Mutating an antibody against a Telluria phosphotransferase

A glutamate on one of the target's helices reaches out to form a salt bridge with the starting antibody, an Fv of heavy and light variable domains. The target is a phosphotransferase from the Telluria group, possibly just one domain of it. Every structure and binding effect here is computed rather than measured.

Target: MTSVPPSPVFHVIDPAVLLEAAAGNQEIALLLSHTYIDSAPATYARLQQGLQLGDFSAIASQSHALKGMTMLIGAKELTSLLQEMEQAARQRQRLALAEQRLTVLYPAVFEEMQLSIAHSTPGNHA

Starting antibody: VH: QVQLQQSGPELVRPGVSVKISCKGSGYITIYDYFHWVKQSHAESLEWIGVIQLENGNTNYNQKFKDKATMTVDISSSTAYLELARLTSEDSAIYYCARGRTPITFFNYWGQGTLVTVSS VL: DIVMTQTPKFLLVSAGDKVTITCKASQSIDRFLTWYQQKPGQSPKLLIYYTSYRRAGVPDRFTGSGYGTDFTFTISTVQAEDLAVYFCQQLYSNPLTFGGGTKVEIK

A model of the two together, with the target as the first chain:
Amino acid sequence: MTSVPPSPVFHVIDPAVLLEAAAGNQEIALLLSHTYIDSAPATYARLQQGLQLGDFSAIASQSHALKGMTMLIGAKELTSLLQEMEQAARQRQRLALAEQRLTVLYPAVFEEMQLSIAHSTPGNHA
Amino acid sequence: QVQLQQSGPELVRPGVSVKISCKGSGYITIYDYFHWVKQSHAESLEWIGVIQLENGNTNYNQKFKDKATMTVDISSSTAYLELARLTSEDSAIYYCARGRTPITFFNYWGQGTLVTVSS
Amino acid sequence: DIVMTQTPKFLLVSAGDKVTITCKASQSIDRFLTWYQQKPGQSPKLLIYYTSYRRAGVPDRFTGSGYGTDFTFTISTVQAEDLAVYFCQQLYSNPLTFGGGTKVEIK
Repeated sequence: MTSVPPSPVFHVIDPAVLLEAAAGNQEIALLLSHTYIDSAPATYARLQQGLQLGDFSAIASQSHALKGMTMLIGAKELTSLLQEMEQAARQRQRLALAEQRLTVLYPAVFEEMQLSIAHSTPGNHA
Repeated sequence: QVQLQQSGPELVRPGVSVKISCKGSGYITIYDYFHWVKQSHAESLEWIGVIQLENGNTNYNQKFKDKATMTVDISSSTAYLELARLTSEDSAIYYCARGRTPITFFNYWGQGTLVTVSS
Repeated sequence: DIVMTQTPKFLLVSAGDKVTITCKASQSIDRFLTWYQQKPGQSPKLLIYYTSYRRAGVPDRFTGSGYGTDFTFTISTVQAEDLAVYFCQQLYSNPLTFGGGTKVEIK
């Protein structure tokens, strides 16, 4: 009896978008994935702080910054959510449901990125 | 990738305190949150609270506010749960779990720490 | 506190059967509902988040649906390794509350 690990099914990222952003180069796609993992937490923490303090300028700027990262990894739902939050913050409005969705969607995207890296690492089998 | 290693079982008498630990390893950042969950019986899970690794900021379930104290040690990526003035009702398995935000799903759980309060 | 009422409490089924578990919230939680599996002697394991998003690596036989106050978890063809207690948890507001659990046993 042999068991082949299933390929991950991604719900909140799109590896095809990431690969296209890397011009089809798997090594560059992996680099972009690591760049997301390394950079997104600090940006998200600043966004969270802006939300906690009601700092609309920080909310707008950090939503914009994180959105730039999420676009590269094909995280369509999170990207759209960050766009809504950025626009609302520029109008000095809070979107309570959108902010609450962020607390689930950001961790989901982050976990799928980590799994994507693990699946793509040399020595892993597809 | 992420592992949460909890301290071993505790057998204690009523009235004392215990402090249990949860050491994170693998991909843990200072922006991560540690949650604590009590399991009294196979069908009873209760959220105790959450603590942020970076700054020690906490949010407690009010039910546990006078029972539990959560702390962290940033340098070792370790979260602690102290349970005070133990009674038999505190006998349970205590889990730590990691979340990326204060209100989110728990994608990684520790193995659990059994606390038994025996008179 | 948001009360999560999970039914049934217990299911005894045969391999290949469909399992359906429901969670009802005492107020709307939108889609902020999570399902965990806890096998005997193990920690809970995340299966489904945000009502219907299956964690990567979780088999297709596990599905979730619902909105607002009424949520359903389904195992389309239960297998022997699915013997576990299943919990829902709301992620809408603190305190983060769990359902009472459903024990699934396989004949």

Numbering is sequential along each chain, not by an antibody scheme. Each round is compared with the parent sequence, the best design up to that point.

Round 1. True or false: heavy Tyr31Glu with heavy Thr104Ser would cost the antibody some binding. Result: True, a large loss is predicted. In the parent, heavy Tyr31 in CDR-H1 lies against target Pro41, Ala42 and Ala45, and heavy Thr104 in CDR-H3 hydrogen-bonds to the backbone of target Thr103. The variant cannot be placed reliably. A carboxylate probably suits that nonpolar patch poorly, though either mutation could be responsible.

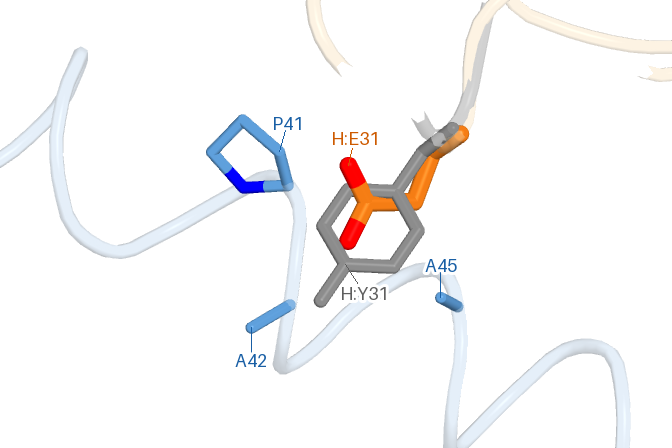
Heavy Tyr31Glu laid onto the parent's pose near target Pro41, Ala42 and Ala45, with the old side chain gray, the new one orange and target residues blue. Dashes in these pictures mark polar contacts in a single prediction; the text goes by what most predictions agree on, which may be fewer bonds.

Round 2. May I ask whether heavy Arg100Thr with light Arg31Gln is bad news for binding? Result: Yes, very bad news, as modelled. Heavy Arg100 in CDR-H3 rests on target Pro107 and Phe110 and hydrogen-bonds to target Gln114, while light Arg31 has no lasting contact. No dependable pose emerges. Threonine may be too short to cover those rings, but it is not tested alone.

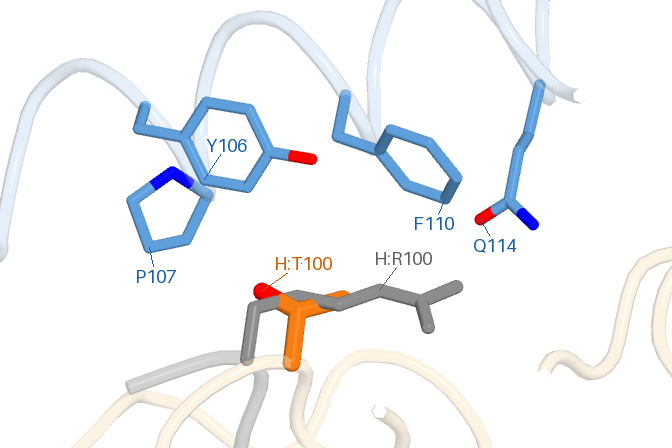
Heavy Arg100Thr beside target Tyr106, Pro107, Phe110 and Gln114.

Round 3. Is heavy Tyr31Gln with light Leu91Tyr harmful or helpful to the complex? Result: Predicted to be very harmful. The binding arrangement becomes uncertain. Glutamine, though uncharged, also removes the ring covering target Pro41, Ala42 and Ala45. Light Leu91 in CDR-L3 only grazes target Gln100, and a bulkier tyrosine could crowd its surroundings.

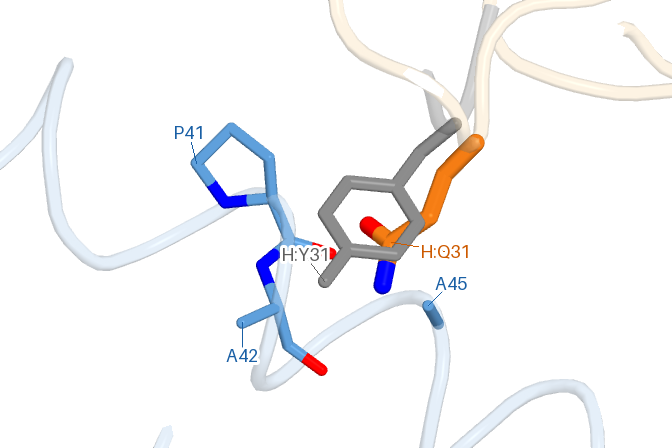
Heavy Tyr31Gln laid onto the parent's pose near target Pro41, Ala42 and Ala45.

Round 4. Does the variant with heavy Gln52Tyr and heavy Arg100Met bind more tightly than the parent sequence? Result: Yes, tighter binding is predicted, and both mutations carry forward. Heavy Met100 gives up the hydrogen bond to target Gln114, keeps Pro107 and Phe110, and adds Tyr106. A long, nonpolar side chain plausibly suits this cluster of rings. Heavy position 52 in CDR-H2, previously without steady contact, now brushes target Ala45, and heavy Asn107 gains a hydrogen bond to target Glu111. The credit cannot be divided.

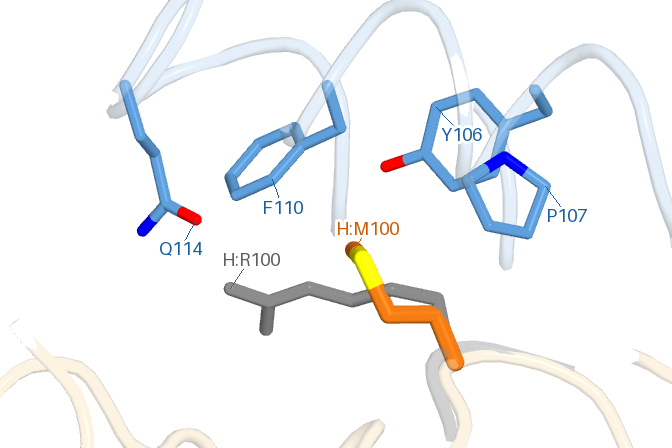
Heavy Arg100Met beside target Tyr106, Pro107, Phe110 and Gln114.

Round 5. True or false: heavy Phe105Met would weaken binding. Result: True, and the computed loss is large. Heavy Phe105 in CDR-H3 covers target Val104, Pro107 and Ala108, and with methionine no convincing pose is found. In this parent, the flexible side chain apparently cannot replace the ring.

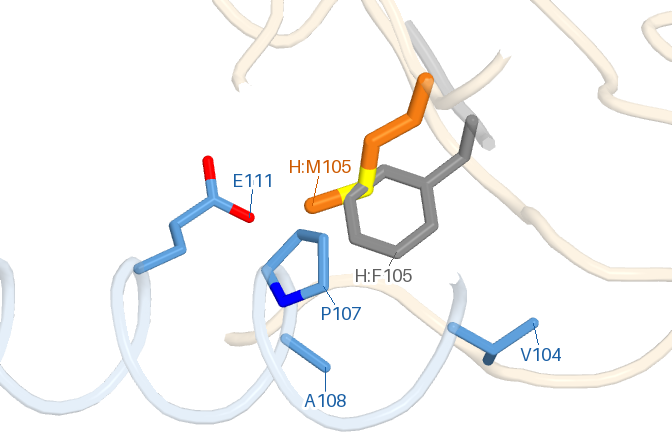
Heavy Phe105Met beside target Val104, Pro107, Ala108 and Glu111.

Round 6. Might I ask whether heavy Ile103Tyr with light Tyr49Asp is bad news for binding? Result: Yes, predicted binding falls sharply. Heavy Ile103 hydrogen-bonds through its backbone to target Thr103, and light Tyr49, a framework residue, sits against target Val104 and Ala108. The variant's position is unresolved. Aspartate may bring an unwelcome charge to that nonpolar surface, or the new tyrosine may disturb CDR-H3.

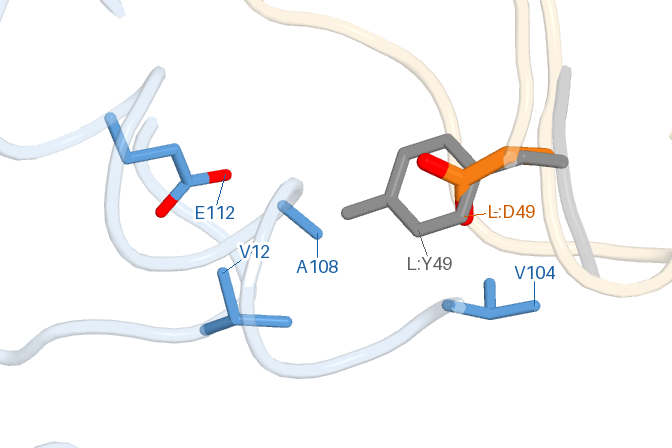
Light Tyr49Asp laid onto the parent's pose near target Val12, Val104, Ala108 and Glu112.

Round 7. Is light Leu91Ile harmful or helpful? Result: Helpful in the model, so it joins the parent sequence. Leucine grazes target Gln100, and isoleucine also brushes target Val104. Branching closer to the backbone may improve the fit, but such faint contacts hardly explain the gain.

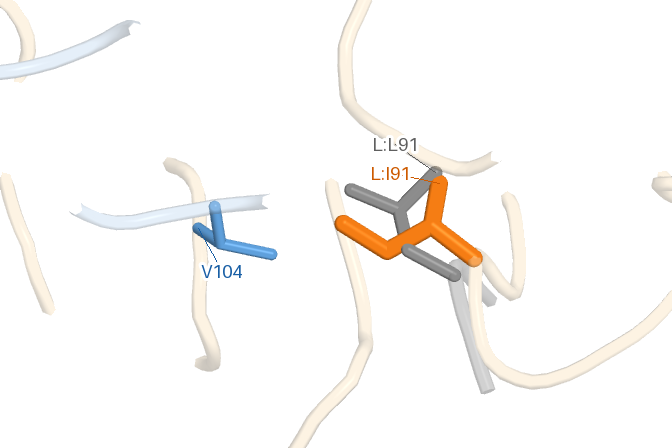
Light Leu91Ile beside target Val104.

Round 8. Does the variant with light Asp30Arg and light Tyr49Trp bind more tightly than its parent? Result: No, binding is predicted to be weaker. Light Arg30 in CDR-L1 leans on target Leu97, which aspartate only skimmed. Light Trp49 keeps target Ala108 and trades Val104 for Val12 and Leu105. Neighboring light Tyr50 gains contact with target Val104 but loses its hydrogen bond to target Arg101. The added bulk may cost more in rearrangement than it returns in packing.

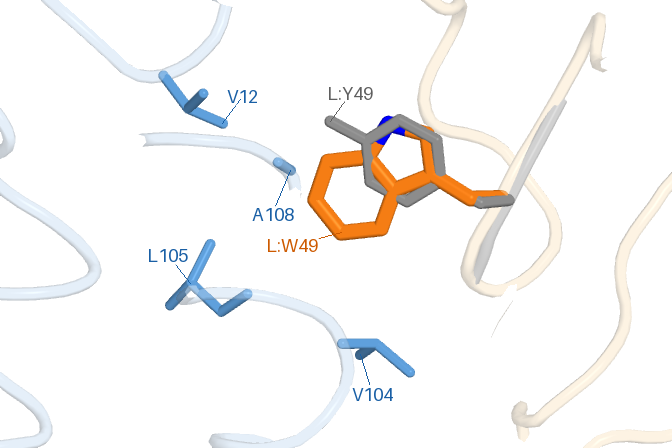
Light Tyr49Trp beside target Val12, Val104, Leu105 and Ala108.

Round 9. True or false: heavy Thr101Ser with heavy Phe105Met would cost some binding. Result: False; predicted binding improves, and both are kept. Heavy Ser101 still touches target Thr103 but gives up threonine's hydrogen bond to that backbone and its packing on target Tyr44 and Pro107, hydrogen-bonding to Tyr44 instead. Heavy Met105 retains target Val104 and Pro107 but not Ala108. Heavy Tyr108 gains a hydrogen bond to target Glu111. Methionine fared badly in round 5, so context matters: serine may let CDR-H3 settle differently, though light Ile91 is also new since then.

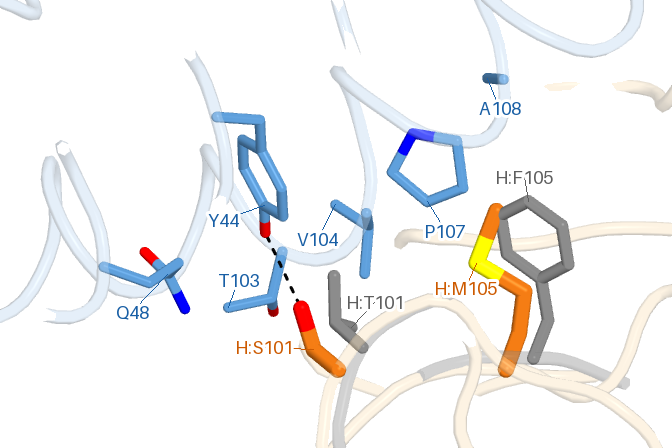
Heavy Thr101Ser and heavy Phe105Met beside target Tyr44, Gln48, Thr103, Val104, Pro107 and Ala108.

Round 10. Would you mind saying whether heavy Thr104Tyr with heavy Tyr108Ile is bad news? Result: Yes, a steep drop in binding is expected. Heavy Thr104 nestles against target Thr103 and hydrogen-bonds to its backbone, while heavy Tyr108 bonds to target Glu111. No trustworthy pose remains. Tyrosine may be too large for the first role, and isoleucine has no hydroxyl for the second.

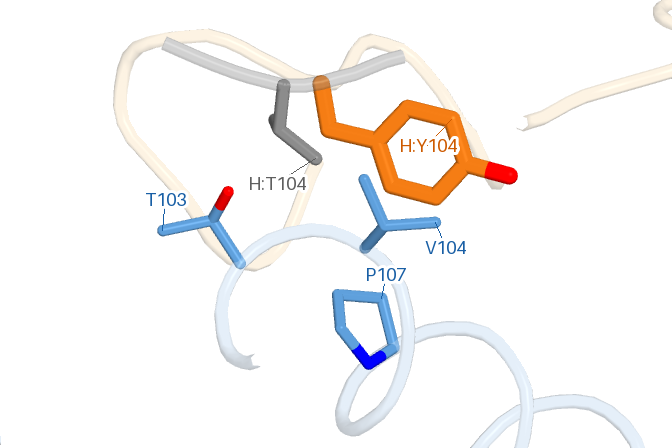
Heavy Thr104Tyr beside target Thr103, Val104 and Pro107.

Round 11. Is heavy Ser101Thr with light Tyr50Phe harmful or helpful? Result: Very harmful, by prediction. Threonine recovers its earlier contacts but loses the hydrogen bond to target Tyr44, and heavy Met105 slips off target Pro107. Light Phe50 in CDR-L2 keeps target Arg101 but loses target Val104. Threonine's extra methyl may interfere with the loop's new fit, although the missing tyrosine hydroxyl could also matter.

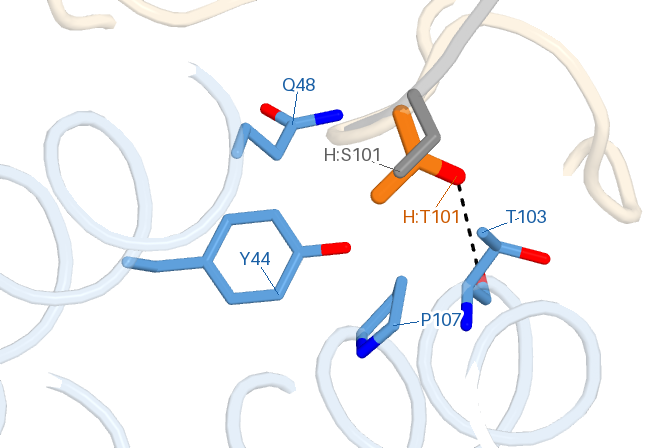
Heavy Ser101Thr beside target Tyr44, Gln48, Thr103 and Pro107.

Round 12. Does the variant with heavy Ser101Thr and light Ala56Glu bind more tightly than its parent? Result: No, modelled binding is much weaker. The antibody shifts, and neither mutated residue holds a steady contact. Light Ala56 in CDR-L2 lay against target Glu112, so glutamate there may be repelled. Heavy Met105 again leaves target Pro107, hinting that threonine shares the blame.

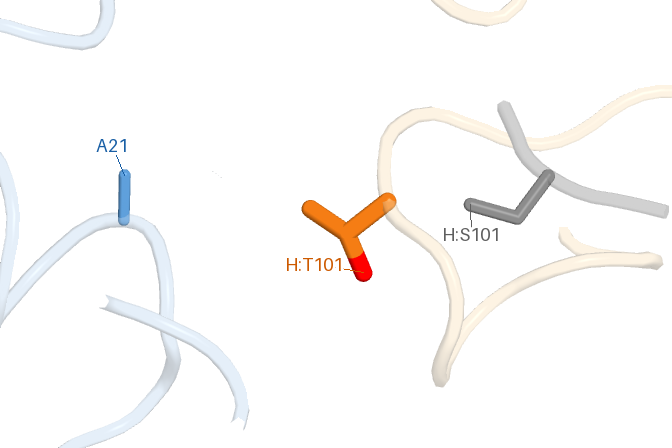
Heavy Ser101Thr near target Ala21, with the parent laid onto the variant's pose.

Round 13. True or false: heavy Met105Ile with light Phe32Tyr would reduce binding. Result: True, greatly so in the prediction. Heavy Met105 lies over target Val104 and Pro107, and light Phe32 in CDR-L1 against target Gln100 and Arg101. The variant has no reliable placement. Isoleucine may lack the reach, or the added hydroxyl may lack room.

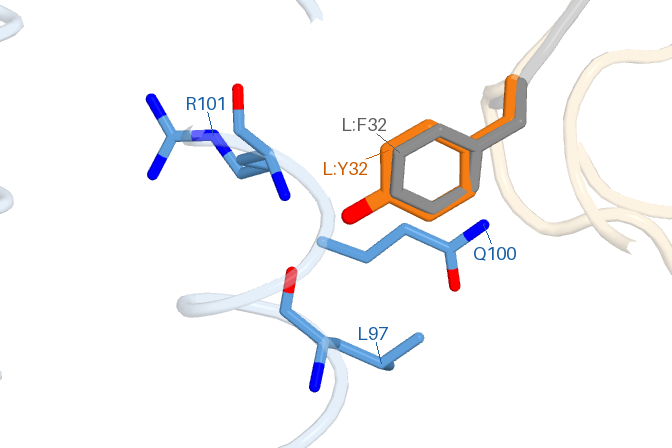
Light Phe32Tyr laid onto the parent's pose near target Leu97, Gln100 and Arg101.

Round 14. May I ask whether heavy Tyr27Gly is bad news for binding? Result: No, it is predicted to be neither good nor bad, and the parent sequence stands. Heavy Tyr27 in CDR-H1 rests on target Ile37 and Gln114, whereas glycine just skims Gln114. The ring's contacts therefore seem to contribute little.

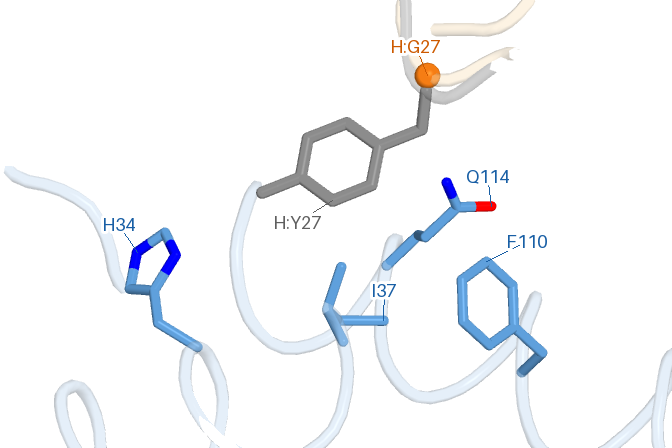
Heavy Tyr27Gly beside target His34, Ile37, Phe110 and Gln114.

The best design overall comes from round 9 and carries heavy Gln52Tyr, Arg100Met, Thr101Ser and Phe105Met, plus light Leu91Ile. Its interface is confidently modelled, and its predicted binding is far better than the start's.

Final antibody: VH: QVQLQQSGPELVRPGVSVKISCKGSGYITIYDYFHWVKQSHAESLEWIGVIYLENGNTNYNQKFKDKATMTVDISSSTAYLELARLTSEDSAIYYCARGMSPITMFNYWGQGTLVTVSS VL: DIVMTQTPKFLLVSAGDKVTITCKASQSIDRFLTWYQQKPGQSPKLLIYYTSYRRAGVPDRFTGSGYGTDFTFTISTVQAEDLAVYFCQQIYSNPLTFGGGTKVEIK

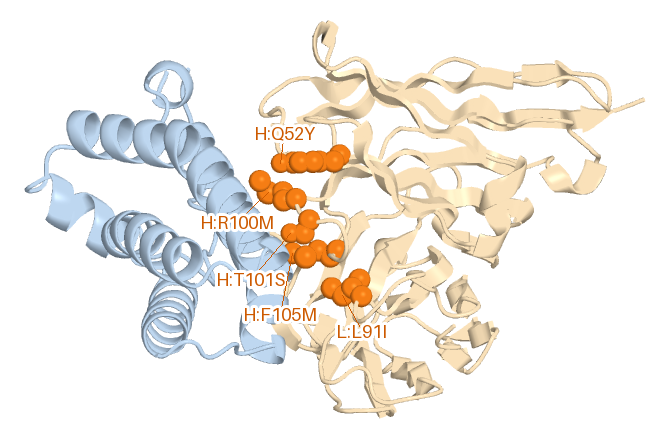
The final complex, with the target pale blue, the antibody pale orange and side chains that differ from the start as orange spheres.

The predictions favor nonpolar cover for the target helix bearing Val104, Tyr106, Pro107, Ala108 and Phe110. Methionines at heavy 100 and 105 supply much of it, helped by light Tyr49 and Tyr50, but heavy Met105 is favored only alongside heavy Ser101 and light Ile91. Small hydroxyl side chains at heavy 101 and 104 bond to target Tyr44 and the target Thr103 backbone. Heavy Tyr108 and light Arg55 engage target Glu111, the glutamate of the salt bridge. Rings at heavy 31 and light 32 cover the target's Pro41 patch and its Gln100 and Arg101, respectively, while the ring at heavy 27 appears dispensable.

The predictions disfavor polar replacements for heavy Tyr31, acids at light 49 or 56, extra bulk at heavy 104 or light 49, and threonine at heavy 101 beside heavy Met105. Each of these warnings rests on paired mutations, so it is an inference.